Edits to a minibinder against a Brevibacillus DUF4442 domain-containing protein

Target sequence: MNPVQKFFVKQVPFAQTIGVTITQSSPGEACARLPFSPSNVNHVGTIHAGALFTLAESAAAASLLSTFSDLVPHILLLVTKSSVEYSAPAQGDIVAIASISKETEQLVRNTLKQPSDRIRFTVHTEIKQEGADEISALAQFEMYMKRNEADRQ

Starting binder sequence (89 residues): DDDDLASFISSLSLSEKRSLNRAIVEAEGSSDDPAEIVDAIERSARRILSDDDDDDDIERFAQILRSEAADGGLKDAILFFNMSVAFFQ

Here is the predicted structure of the unmutated complex.
């Protein structure tokens, strides 16, 4: 496991509780997986919207940590808003794929030059049943990223 | 061991995490030798975490980092720590 995958396994108890894992994480893209579990279903037997949200947020976070791993020691990173559009029921094993365009990455890097610089930007995540072409949900995560204050020493 | 590193990190307050994050950044900037970097991190952790109850935890933390340094994994172990400071959910 790479460090991002280990972080979700060891440091994010709620991801463990839901059963979310990061299956691939690299600059610009991450994939998360939620195996089917009876504990994750709604009252009609499809995957609960909250479990789909957690899956999408985990993929988005992994994509950010992988894309900006060099900045991680020097930044604060928060989700400030989220939206999920649910377009089809999800059953079985579910995957989420988050992506960060090169244009977005470059904008972040060009903006965060000096201590206390900050930027807001959006990460997009697709949710679908594993092996399916149909999208079950689309998520958007508005991020706040701030470069740490100057060291006074 | 990944479980021991995660347990150490979970034991730290946010203030301690931030102080140790700054110390780790300084240690990495001061040397290209992983062993020297770990020695600097251990010295800083002892200053930051000066409670007597922390001595065993600091020694275990330093041993984990030395093991990672010997295996070529120090950068990954440090990144794992730094993610716990940077990212809030």
């Amino acid at each position: 496991m790479n460090p991002v995958q280990k972080f979700f396994v060891k440091q994010v108890p709620f991801a463990q509780t839901i059963g979310v894992t990061i299956t691939q994480s690299s600059p610009g893209e991450a994939c998360a997986r939620l195996p089917f579990s009876p504990s994750n279903v709604n009252h009609v037997g499809t995957i609960h919207a909250g479990a789909l949200f957690t899956l999408a947020e985990s993929a988005a976070a992994a994509s950010l940590l992988s894309t900006f791993s060099d900045l991680v020691p020097h930044i604060l990173l928060l989700v400030t808003k989220s939206s999920v559009e649910y377009s089809a029921p999800a059953q079985g094993d579910i995957v989420a794929i988050a992506s960060i365009s090169k244009e977005t990455e470059q904008l972040v890097r060009n903006t965060l030059k000096q201590p206390s610089d900050r930027i807001r930007f959006t990460v997009h995540t697709e949710i679908k049943q594993e092996g399916a072409d149909e999208i079950s949900a689309l998520a958007q995560f508005e991020m706040y990223m701030k470069r740490n204050e100057a060291d006074r020493q | 061991d990944d479980d021991d590193l995660a347990s150490f990190i979970s034991s730290l307050s946010l203030s301690e995490k931030r102080s140790l994050n700054r110390a780790i950044v300084e240690a990495e900037g001061s040397s290209d030798d992983p062993a020297e970097i770990v020695d600097a991190i251990e010295r800083s952790a002892r200053r930051i975490l000066s409670d007597d109850d922390d001595d065993d935890d600091i020694e275990r933390f330093a041993q984990i980092l030395r093991s990672e340094a010997a295996d070529g994994g120090l950068k990954d172990a440090i990144l794992f720590f730094n993610m716990s400071v940077a990212f809030f959910q």

The site on the target combined a hydrophobic patch (including V4, F7, A61, L65 and V72), a polar helix face (K6, K10 and Q11) and a strand edge at L77. Binder helix 5 and the following loop laid F80, M83 and F87 across the patch, while binder A86 and F88 formed backbone hydrogen bonds with target L77. Binder helix 1 met the polar face, and helix 2 met the target loop at P73 and H74. All structures and binding effects described here, however plausible, were computed rather than measured.

In round 1, the starting design received I9Q and M83L, and predicted binding was weaker. In helix 1, binder Q9 hydrogen-bonded to target Q11, against which the isoleucine had rested. In helix 5, L83 kept most of methionine's hydrophobic partners but no longer reached target P3. Binder N21 also lost its hydrogen bond to the target P73 backbone. Neither edit could be blamed separately.

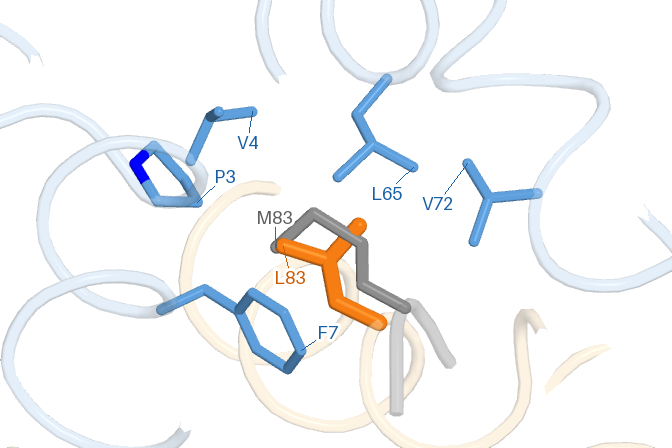
M83L beside target P3, V4, F7, L65 and V72, with the old side chain gray, the new one orange and target residues blue. Each close-up shows one of several predicted models, with close polar atoms joined by dashes; a bond that most other predictions lack is treated as absent in the text.

Round 2 tried A6L, which sharply decreased predicted affinity. Binder A6, in helix 1, had lain against target K10, with a backbone hydrogen bond to Q11. The variant could not be placed reliably on the target, suggesting that leucine was too bulky for this close approach.

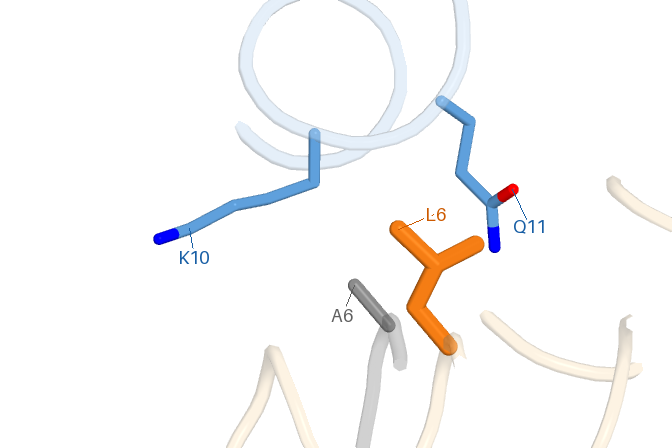
A6L with target K10 and Q11.

Round 3 paired V25A with E26K in helix 2, and the result was expected to be a much weaker binder. Binder V25 had leaned on target H74, whereas E26 only grazed target Q153. No dependable binding arrangement emerged. Trimming the valine may have removed useful packing, but the charge reversal could also have contributed.

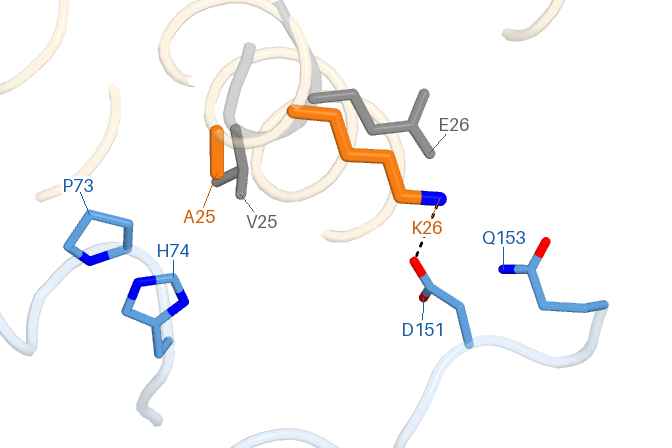
V25A and E26K with target P73, H74, D151 and Q153.

In round 4, S10G, D76L and F87L together were predicted to be severely damaging. Binder S10 had brushed target Q11, D76 had touched target P3, and F87 had sat among target F7, A61 and L77. The variant's placement was uncertain. A helix loosened by glycine and the loss of an aromatic ring were among the possible causes.

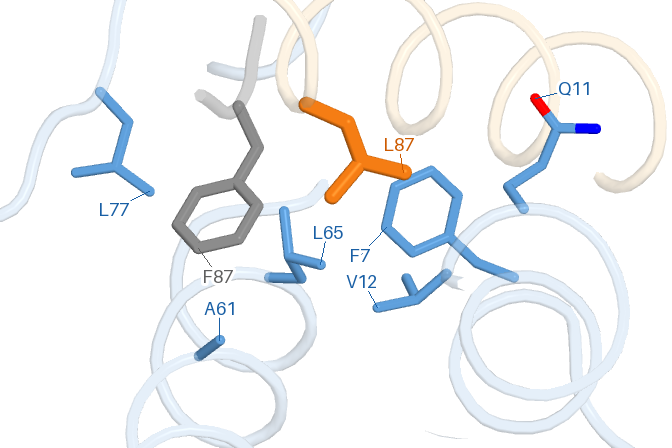
F87L, with the variant superimposed on the earlier design's pose, near target F7, A61, L65 and L77.

Round 5 combined D2Q and V25A, and predicted binding was far weaker. Neutral glutamine could not reproduce the salt bridge from binder D2 to target K6, and alanine offered less surface to target H74. As in round 3, no convincing complex was obtained, which cast suspicion on the shared V25A without isolating it.

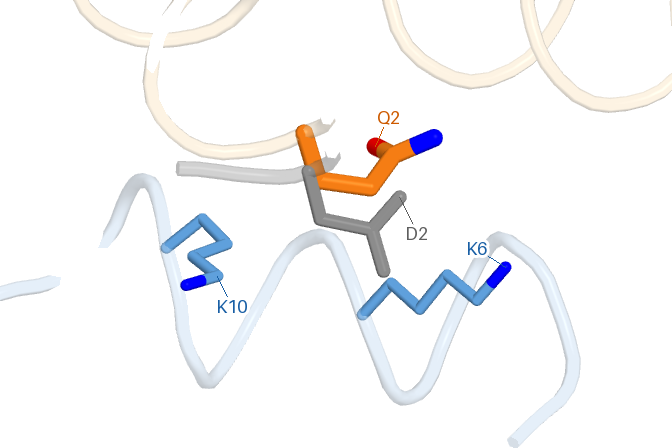
D2Q with target K6 and K10.

Round 6 introduced F87Y in the binder's terminal loop, and predicted affinity increased. The ring stayed against target F7, A61 and L77, additionally reached F8, and gained a hydrogen bond to E57. Tyrosine probably suited this hydrophobic pocket because it preserved aromatic packing while offering a hydroxyl to the nearby carboxylate. This design became the running best.

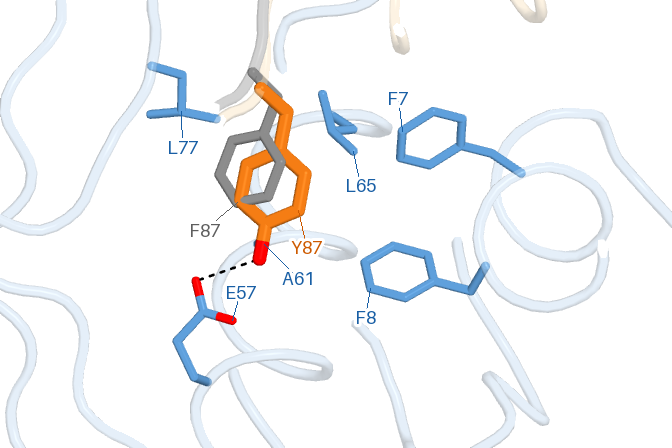
F87Y with target F7, F8, E57, A61, L65 and L77.

In round 7, D2E was predicted to be tolerated, with essentially no change. The longer acid kept the salt bridge to target K6, suggesting that either length would serve. A new hydrogen bond from binder S10 to target Q11 brought no evident benefit, and the edit was not kept.

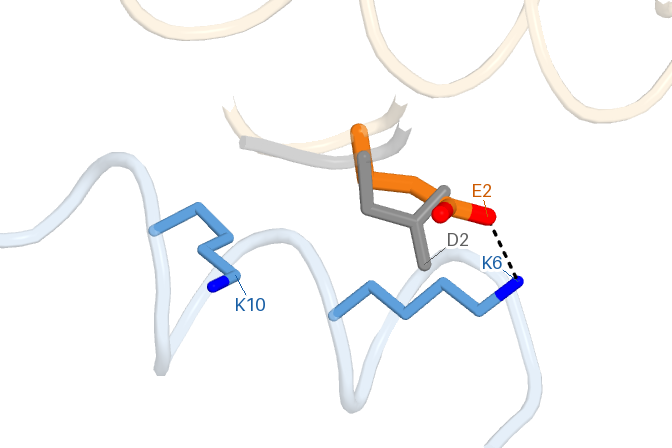
D2E with target K6 and K10.

Round 8 made A6D, S10W and F80L, giving a design inferior by the score. Binder D6 still met target K10 and Q11, and W10 lay against target Q11 and P13. However, where binder F80 had spanned target K6, F7, K10 and Q11, leucine touched only F7, and the salt bridge from binder D3 to target K10 disappeared. These losses may have outweighed the tryptophan's added packing.

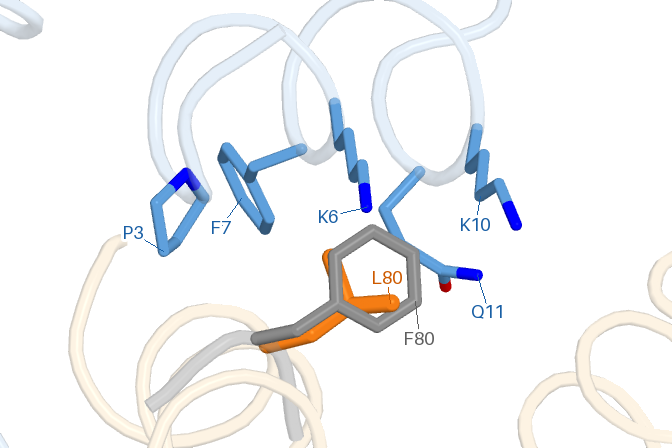
F80L with target P3, K6, F7, K10 and Q11.

In round 9, L14Y and M83I were jointly predicted to be advantageous. Binder position 14, in helix 2, had no persistent target contact before or after. Binder I83 held target V4, F7 and L65 but gave up P3 and V72, while binder Y87 gained target L65 and F88 lost target L78. The compact isoleucine may have let the tyrosine settle into the patch, although a contribution from Y14 could not be excluded. Both edits joined the running best.

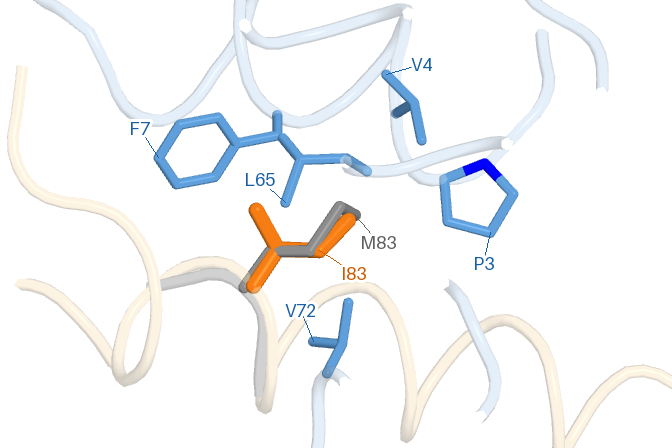
M83I with target P3, V4, F7, L65 and V72.

Round 10 applied the reversions I83M and Y87F, and predicted affinity decreased greatly. Methionine regained target P3 and V72, but phenylalanine lost target F7, F8 and L65 along with the hydrogen bond to E57. Since binder Y14 was still present, the result pointed to I83 and Y87, taken together, as important to the running best.

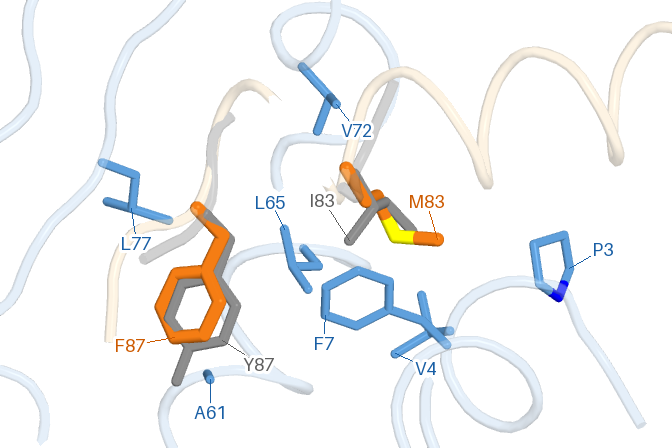
I83M and Y87F with target V4, F7, A61, L65 and L77.

Round 11 brought L79H, A86Y and Y87W, which made predicted binding much weaker. Binder H79 lost leucine's contact with target V72. Binder Y86 touched target P73 instead of V72 and I75, and W87 stayed in the pocket without bonding to target E57. The backbone bonds from binder positions 86 and 88 to target L77 vanished, perhaps because the larger rings held the chain away from the strand.

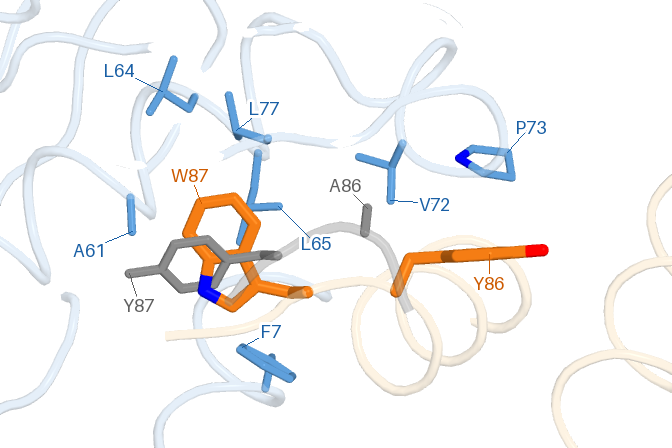
Y87W and A86Y with target F7, A61, L65, V72, P73 and L77.

In round 12, D2R with A86E was far inferior by the score. Arginine put a positive charge where an acid had paired with target K6, and it made no lasting contact. Binder E86 kept target V72 but lost I75 and the backbone bond to L77. Charge repulsion at the first position and an acid in hydrophobic surroundings at the second were both plausible causes.

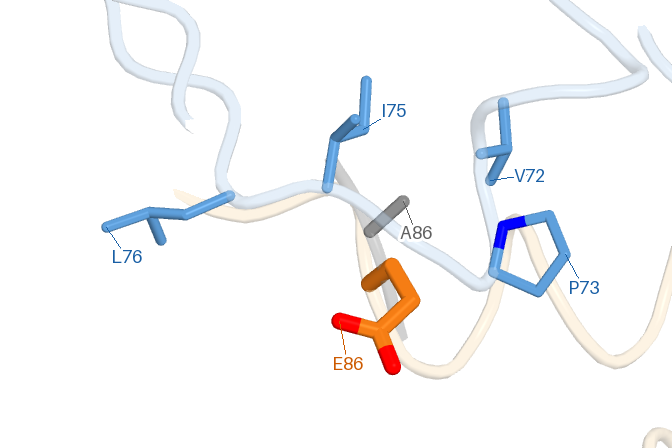
A86E with target V72, P73, I75 and L76.

Round 13 tested A6W, N21W and I83M, a set predicted to be highly damaging. Binder A6 had sat close to target K10, and N21 had hydrogen-bonded to the target P73 backbone. The variant had no trustworthy bound position. Methionine at 83 had been compatible with earlier complexes, so crowding by one or both tryptophans seemed the likelier explanation.

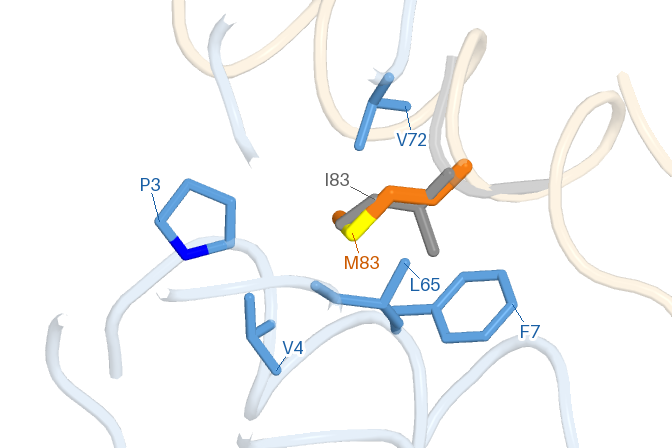
I83M with target P3, V4, F7, L65 and V72.

With F80M and A86V in round 14, predicted affinity fell steeply. Of phenylalanine's target partners, binder M80 retained only K10. Binder V86 touched target V72, I75 and L76, yet neither it nor F88 kept a backbone bond to target L77. Tyrosine, glutamate and valine at 86 had each accompanied disrupted strand pairing, suggesting room for only a small side chain, although none was tested alone.

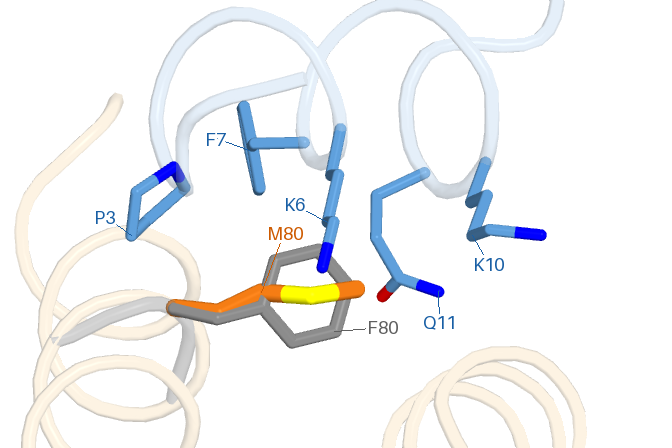
F80M with target P3, K6, F7, K10 and Q11.

Round 15 made the single edit E26R, and predicted binding was about the same. The glutamate in helix 2 had lacked a regular target partner, whereas arginine formed a salt bridge with target D151. Such pairs often add little when water competes for the charges, as may have happened here. The running best was unchanged.

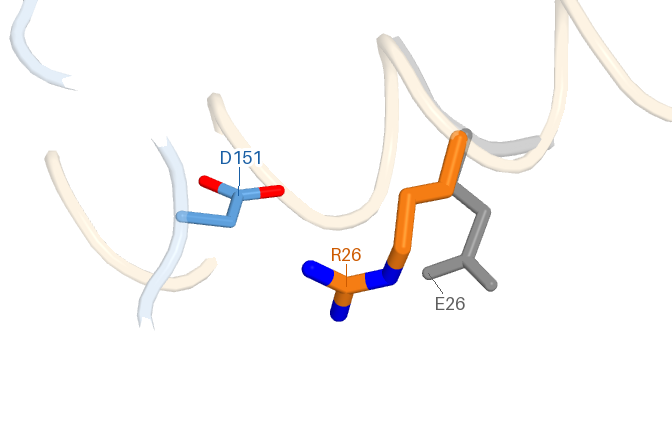
E26R with target D151.

Round 16 combined E26R, I48L and N82Q, and the design was expected to be a stronger binder. Binder R26 again paired with target D151, position 48 in helix 3 remained without a stable target contact, and Q82 in helix 5 rested on target P73 as asparagine had. A backbone hydrogen bond to target Q11 appeared at binder F80 and disappeared at A6. Because E26R alone had been neutral, the gain presumably needed I48L, N82Q or both, though the contacts did not reveal why. All three edits were carried forward.

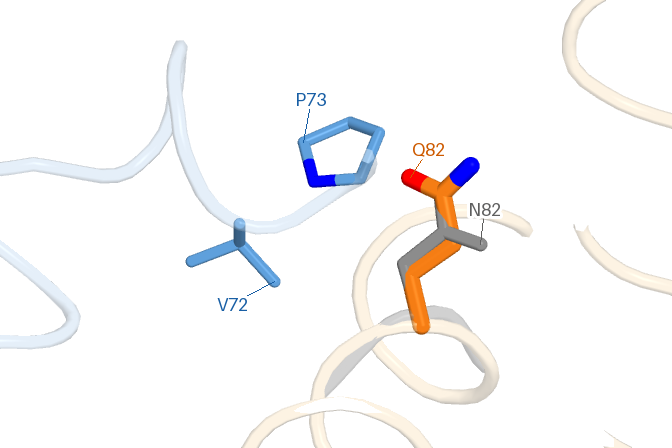
N82Q with target V72 and P73.

In round 17, Q82I made predicted binding far weaker. Isoleucine touched target V72 as well as P73, but binder A6, I9 and V25 lost their packing against target K10, Q11 and H74, respectively. The branched hydrophobic side chain may have shifted the binder, gaining local contact at the expense of helices 1 and 2.

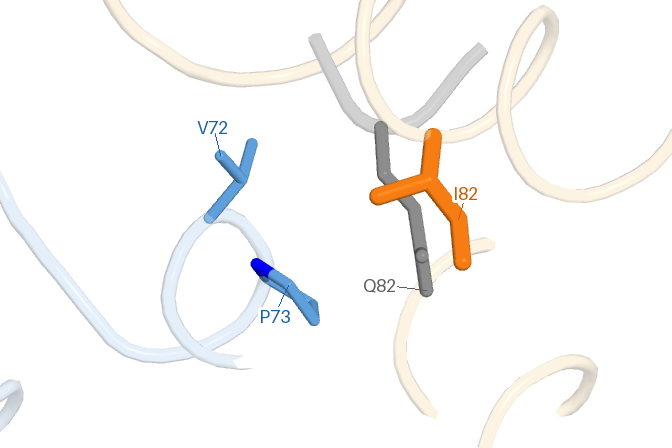
Q82I with target V72 and P73.

The best design overall came from round 16. It carried L14Y, E26R, I48L, N82Q, M83I and F87Y, had a confidently modelled interface, and was expected to be a much stronger binder than the starting design.

Final binder sequence: DDDDLASFISSLSYSEKRSLNRAIVRAEGSSDDPAEIVDAIERSARRLLSDDDDDDDIERFAQILRSEAADGGLKDAILFFQISVAYFQ

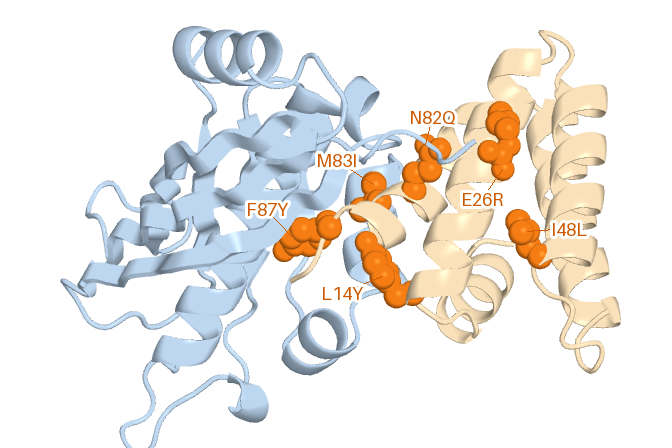
The whole final complex, with the target pale blue, the binder pale orange and side chains that differ from the start as orange spheres.

The predictions favored a binder that covered the hydrophobic patch around target F7 with phenylalanine at 80, isoleucine at 83 and tyrosine at 87. The tyrosine, whose hydroxyl could reach target E57, was the only gain shown by a single edit. They also favored a small alanine at binder 86, with the backbones of 86 and 88 paired to target L77. Around this core, the preferred binder kept acids at 2 and 3 facing target K6 and K10, alanine at 6, and N21, V25 and an amide side chain at 82 beside target P73 and H74. Single edits argued against leucine at 6 and isoleucine at 82. Combined edits argued, less decisively, against enlarging binder A86, replacing the ring of F80, shortening V25 or removing the negative charge of D2.